The binder covered a surface of a PqqD family protein from a Candidatus Helarchaeota archaeon, spanning several strands and a neighboring helical face where hydrophobic side chains lay among charged ones. All structures and binding effects described here were computed rather than measured, so however reasonable they look, they remain predictions.

Target sequence: MIIEDYALKPSHLGEKVGLNAAERTIFLKNEDGNVSEVLPLVYILWRKANGVNSLEDIIEYTIQRTQKKRDFVVKIVTDVFSNLKENKLIDI

Starting binder: GESSEETLKKQKEIIEAVKSGKIDPKKDRVYYIKYYDKAAKEFRNNKEFYEAQREIFREFAKVFGIKPLFVNGEDFDPEEIKEMFEEVEEDD

Structure prediction before any mutation:
Amino acid sequence: MIIEDYALKPSHLGEKVGLNAAERTIFLKNEDGNVSEVLPLVYILWRKANGVNSLEDIIEYTIQRTQKKRDFVVKIVTDVFSNLKENKLIDI
Amino acid sequence: GESSEETLKKQKEIIEAVKSGKIDPKKDRVYYIKYYDKAAKEFRNNKEFYEAQREIFREFAKVFGIKPLFVNGEDFDPEEIKEMFEEVEEDD
């Protein structure tokens, strides 16, 4: 899936159900009861998808905080949201 | 309280119980995720516990059908990611 409309305002689905402190990962359960283990940046982006922040807002936030180039951040953010959608963890 | 070594033993017994059919991983997955998370919080200052639980958790995730969703986690400054994670946790 290619995400091209950065004015979209995604909303996360599901809930955080735990952590793996040893690996610094987070468990997210979707509404079907399936559980995914995610890295911290994936969790951060999932949390930023609050129905108010646009994709552009989230990309700019990520650029500002990580100091990475826009093209790199766009690829990461769109890949993360595509994977979250595939796993029913985001409404976009 | 229970020692870290007794906790690790119980964590291993849970995995064996799934393998032997005594625990249905689909029905109890969230409960055991929270059990492992509580243990990680309780023993957060115990390096030996963290290292042992890391190995046990790889098998836990496998037998409980937890799907990894990893995207380029190593390309970012871990201290900045930690601060971002803590900030989104505080927004609850």

The binder's second and third helices lay over target Val17 and Phe27, its short strand paired with target Val35 and Glu37, and the following loop and fourth helix covered the helical face. Each design below was made from, and compared with, the working design, meaning the best binder so far.

The first design combined Ile66 to Val, Phe76 to His and Phe85 to His, and ranked far lower. Binder Ile66 had rested against target Phe27 and Val35, while the two phenylalanines covered target residues including Leu41, Ile76, Tyr43 and Ile44. No reliable pose emerged, so lost hydrophobic coverage was only a likely explanation.

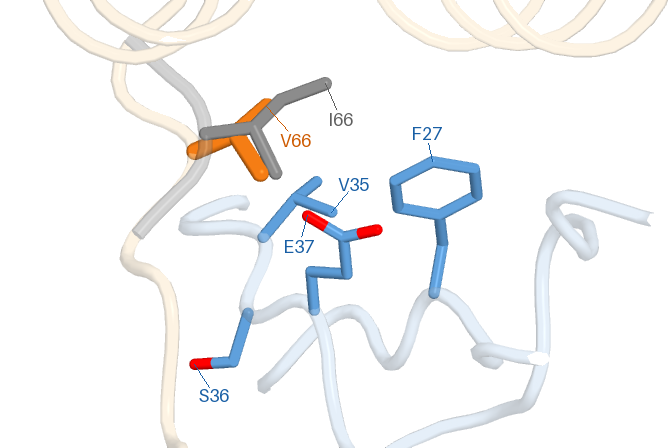
Binder Ile66 to Val beside target Phe27, Val35 and Glu37, with the old side chain gray, the new one orange and target residues blue. Only one of the repeated predictions is pictured each time, with dashes for its possible hydrogen bonds; the discussion ignores those that don't recur across predictions.

Asn72 to His, Phe85 to Tyr and Val88 to Ala were together computed to be favorable. The histidine kept contact with target Ile76 and added a hydrogen bond to target Asp79. The tyrosine retained the old ring's partners and also reached target Pro40, while the alanine let go of target Tyr43. The added contacts may have helped, though no mutation was tested alone. All three entered the working design.

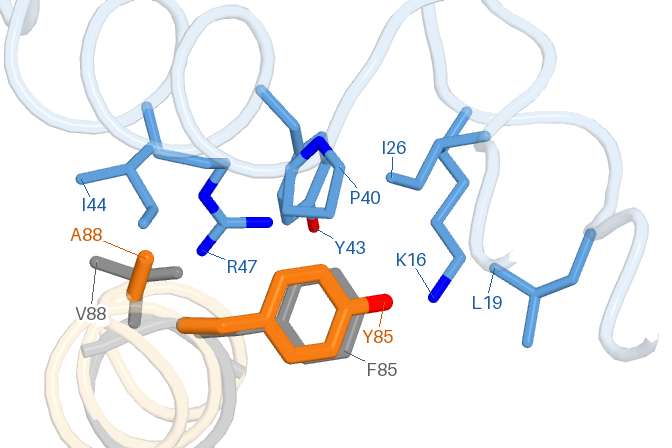
Binder Phe85 to Tyr and Val88 to Ala near target Pro40, Tyr43, Ile44 and Arg47.

Ile33 to Met ranked lower. The isoleucine had touched target Val17, Gly18 and Phe27, whereas methionine reached only the last of these. A compact, branched side chain apparently fitted this strand surface better than a flexible one.

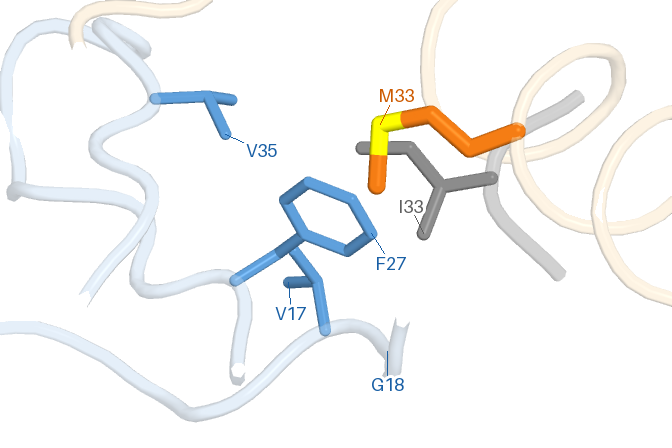
Binder Ile33 to Met with target Val17, Gly18, Phe27 and Val35.

The combination of Lys34 to Gly, Ala40 to Gly and Phe70 to Tyr was computed to be unfavorable. The tyrosine gained a hydrogen bond to target Glu37 but lost contact with target Thr25. The other two positions had only grazed the target, although putting glycines there could have destabilized the binder's second helix.

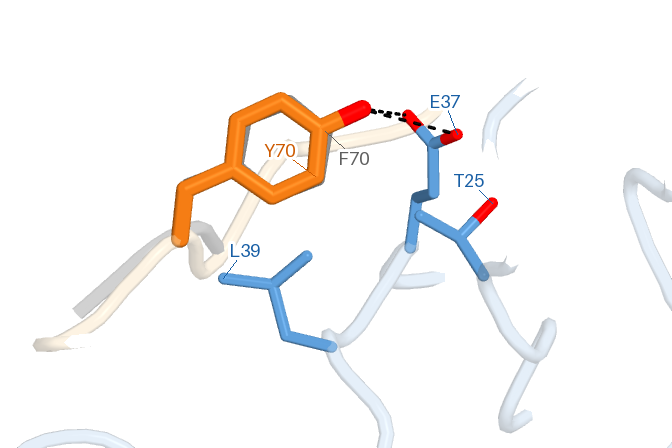
Binder Phe70 to Tyr beside target Thr25, Glu37 and Leu39.

With Tyr50 to Arg, Lys67 to Ile and Glu89 to Asp, the design ranked far lower. The isoleucine preserved the backbone strand pairing but lost the lysine's hydrogen bond and packing with target Asn87. Contacts at the other two positions were unchanged, making that loss a plausible but unproven cause.

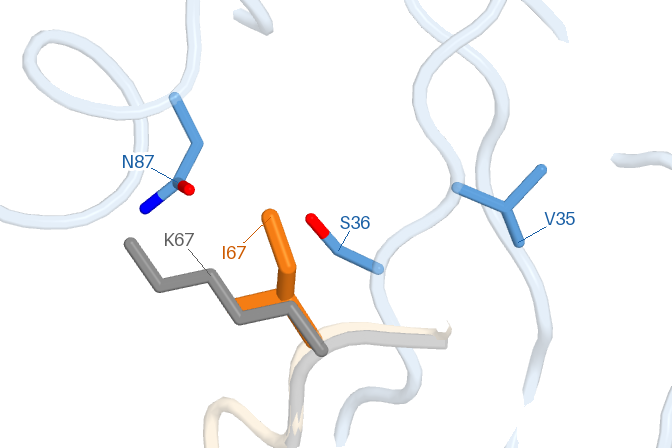
Binder Lys67 to Ile near target Val35, Ser36 and Asn87.

Pro68 to Val with Ala88 to Leu was computed to be strongly unfavorable. Binder position 68 still only brushed target Glu37, and the leucine had the same partners as alanine, target Ile44 and Arg47. Those contacts did not explain the drop, though nearby binder Val71 lost target Asp79 and Asn83, perhaps reflecting an altered backbone.

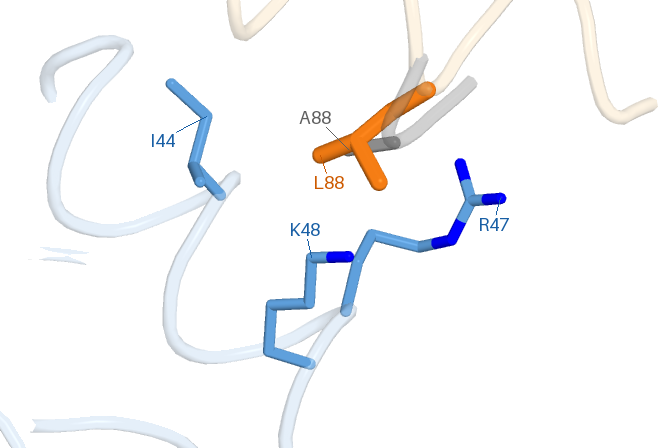
Binder Ala88 to Leu with target Ile44, Arg47 and Lys48.

Pairing Arg54 to Lys with Val71 to Pro gave a lower rank. The lysine lacked the arginine's salt bridge to target Glu23 and its hydrogen bond to the backbone of target Ala22. The proline touched target Val42 in place of Asp79, Val80 and Asn83. Either change could have been responsible.

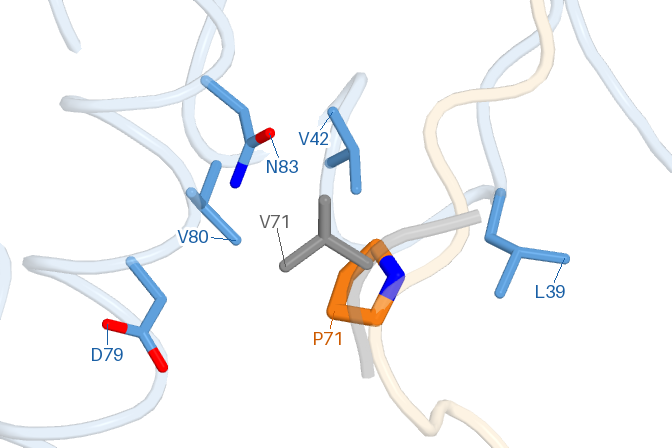
Binder Val71 to Pro among target Val42, Asp79, Val80 and Asn83.

On its own, Arg58 to Tyr ranked far lower. The arginine, on the third helix, had formed a salt bridge with target Glu23, while the neutral tyrosine found no lasting partner. Despite new contacts elsewhere, this suggested that positive charge beside that acidic target loop mattered.

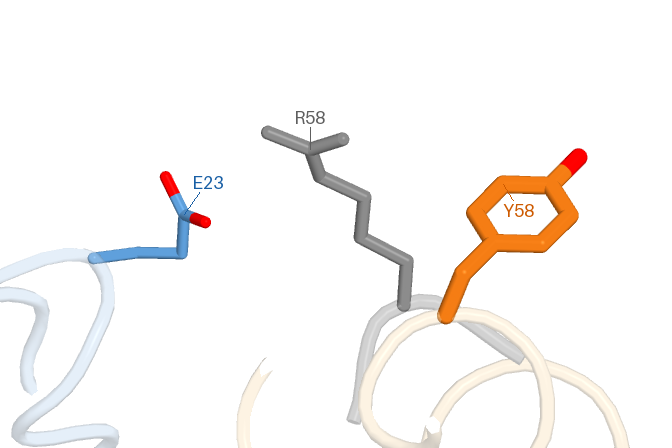
Binder Arg58 to Tyr beside target Glu23.

Val30 to Ile plus Phe70 to Tyr was computed to be unfavorable. The isoleucine, on the second helix, kept contact with target Val17, and the tyrosine again traded target Thr25 for a hydrogen bond to target Glu37. Two setbacks sharing this tyrosine hinted that its hydroxyl was unhelpful, without isolating it.

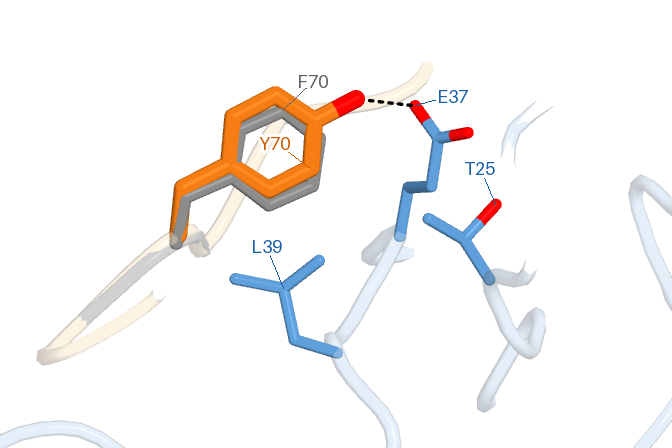
Binder Phe70 to Tyr with target Thr25, Glu37 and Leu39.

Asp92 to Asn, at the binder's C-terminus, ranked higher. It gave up a salt bridge to target Arg47 and only skimmed target Lys16, but binder Ile81 and Lys82 now lay against target Arg24. Removing the side-chain charge may have let the fourth helix settle differently. This became the working design.

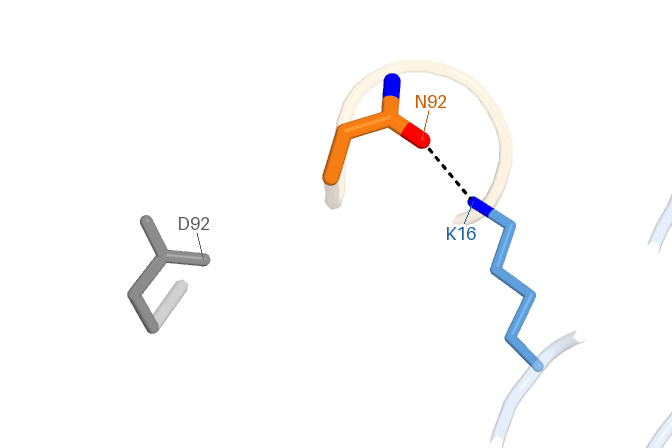
Binder Asp92 to Asn near target Lys16, with the old binder laid onto the new pose.

A design carrying Lys34 to Arg, Phe76 to Pro and Tyr85 to Asn ranked far lower. Binder Phe76 had covered target Leu41, Thr66, Lys68 and Ile76, and binder Tyr85 had by then lain against target Ala21, Arg24 and Pro40. Losing both rings probably hurt, but the complex was too uncertain to assign new contacts.

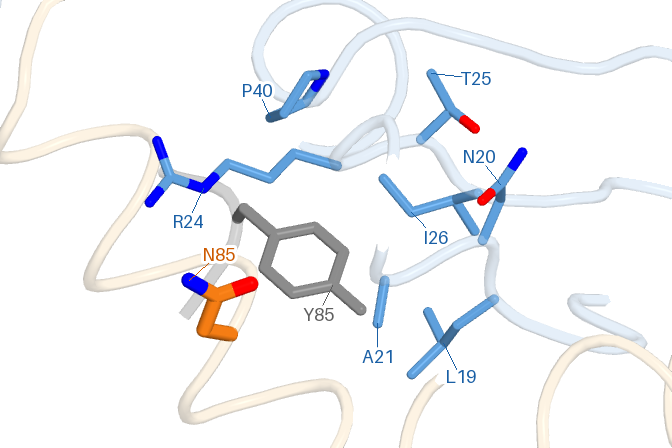
Binder Tyr85 to Asn, laid onto the earlier pose, near target Ala21, Arg24 and Pro40.

Two reversions, Tyr85 to Phe and Asn92 to Asp, were computed to be strongly unfavorable. The ring at binder position 85 returned to target Ile26, Tyr43 and Ile44, and both it and binder Ile81 left target Arg24. The aspartate hardly reached target Arg47. This fitted a preference for the newer arrangement of the fourth helix.

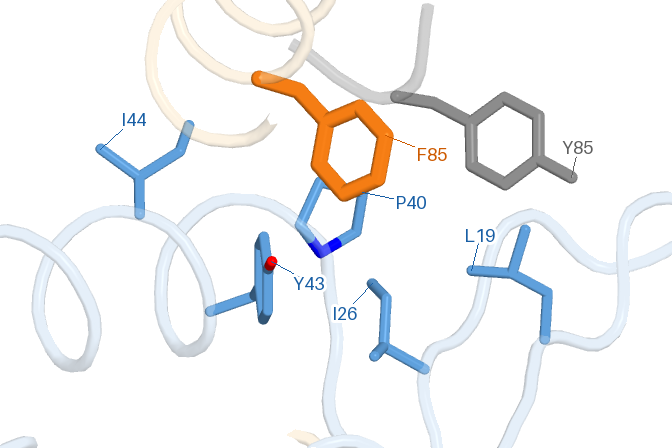
Binder Tyr85 to Phe near target Ile26, Pro40, Tyr43 and Ile44, with the old binder laid onto the new pose.

Ile33 to Trp with Phe70 to His ranked far lower. The tryptophan kept target Val17 but lost target Phe27 and Val35, while the histidine hydrogen-bonded to target Glu37 and lost target Thr25. The binder also shifted, possibly to accommodate the bulky indole, and its Arg29 left target Gly33 and Val35.

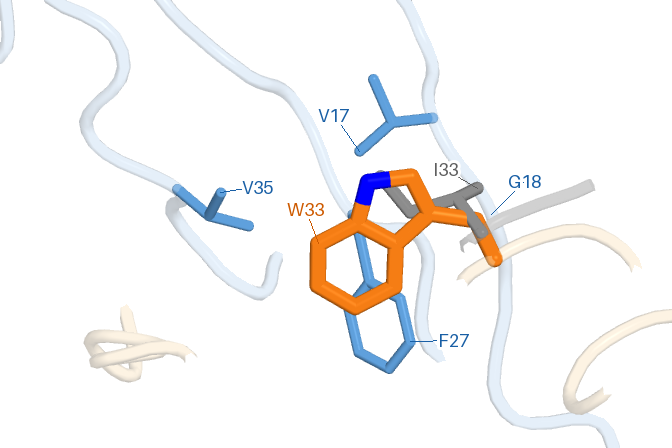
Binder Ile33 to Trp near target Val17, Phe27 and Val35, with the old binder laid onto the new pose.

Next, His72 to Phe and Ile81 to Tyr were computed to be very unfavorable. Phenylalanine still touched target Ile76 but could not hydrogen-bond to target Asp79. The tyrosine made only glancing contact with target Pro40, where isoleucine had engaged both that residue and target Arg24. Larger side chains seemed a poorer fit.

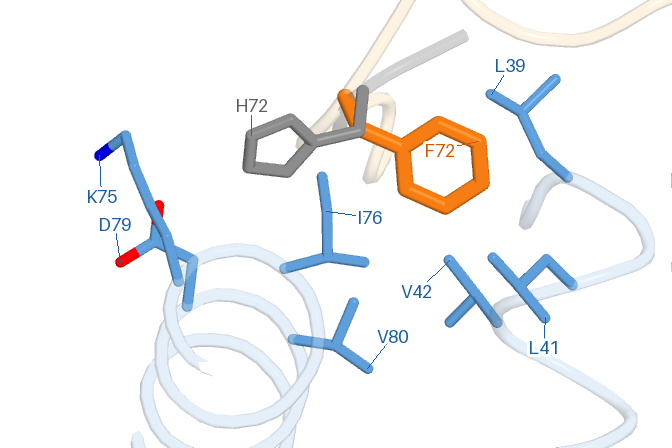
Binder His72 to Phe among target Lys75, Ile76, Asp79 and Val80.

His72 to Asn, Ile81 to Leu and Glu89 to Lys together ranked far lower. The asparagine held no persistent contact, and the leucine lost target Arg24 and scarcely met target Pro40. The lysine stayed on target Leu19 and gained a backbone hydrogen bond to target Lys16, which apparently did not compensate.

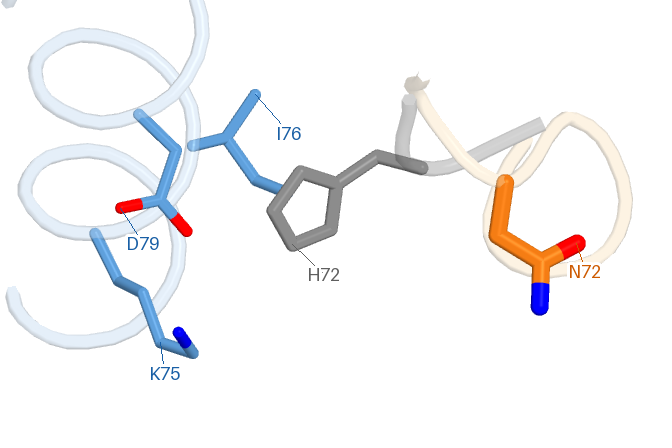
Binder His72 to Asn beside target Lys75, Ile76 and Asp79.

Lys12 to Arg with Asn45 to Gly was computed to be favorable, and both were kept. Neither position made sustained contact with the target before or after, so the interface offered no explanation. Arginine may have suited the first helix, or glycine its loop.

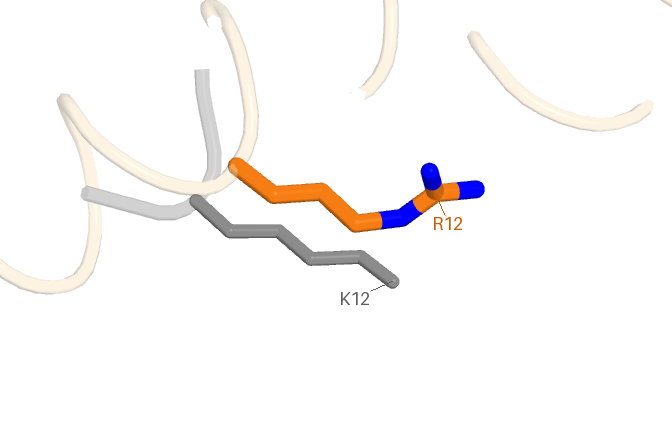
Binder Lys12 to Arg, with no target residue close enough to draw.

That design was the best overall, ranking far higher than the start with a confidently predicted interface. It carried Lys12 to Arg, Asn45 to Gly, Asn72 to His, Phe85 to Tyr, Val88 to Ala and Asp92 to Asn.

Final binder: GESSEETLKKQREIIEAVKSGKIDPKKDRVYYIKYYDKAAKEFRGNKEFYEAQREIFREFAKVFGIKPLFVHGEDFDPEEIKEMYEEAEEDN

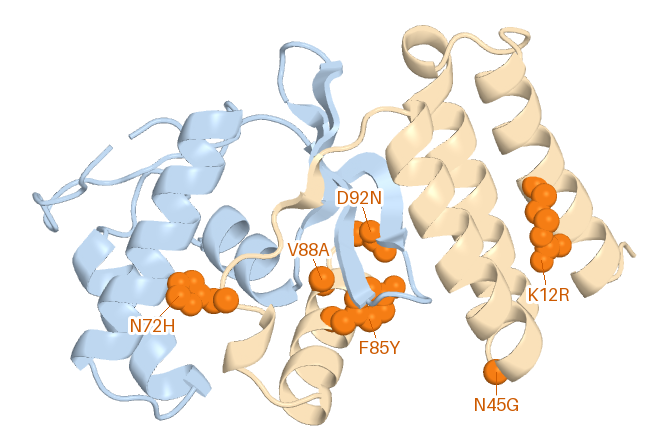
The final complex, with the target pale blue, the binder pale orange and side chains that differ from the start as orange spheres.

For this target, the predictions favored a binder whose Lys67 and Leu69 paired by backbone with the target strand at Val35 and Glu37, flanked by well-fitted hydrophobic groups. These included branched Ile33 and Ile66 over target Phe27, Phe70 by target Leu39, Phe76 by target Leu41, and Ile81 and Tyr85 against target Arg24 and Pro40. The preferred polar partners were binder Arg54 and Arg58 for target Glu23, binder Lys67 for target Asn87, and binder His72 for target Asp79. Near the binder's end, the predictions favored a small residue at 88 and neutral asparagine at 92.

They argued against methionine or tryptophan at binder position 33, polar rings at 70, losing the arginine at 58, and stripping the large rings from 76 and 85. Only positions 33, 58 and 92 were changed alone, so the other preferences remained inferences from contacts and combined mutations.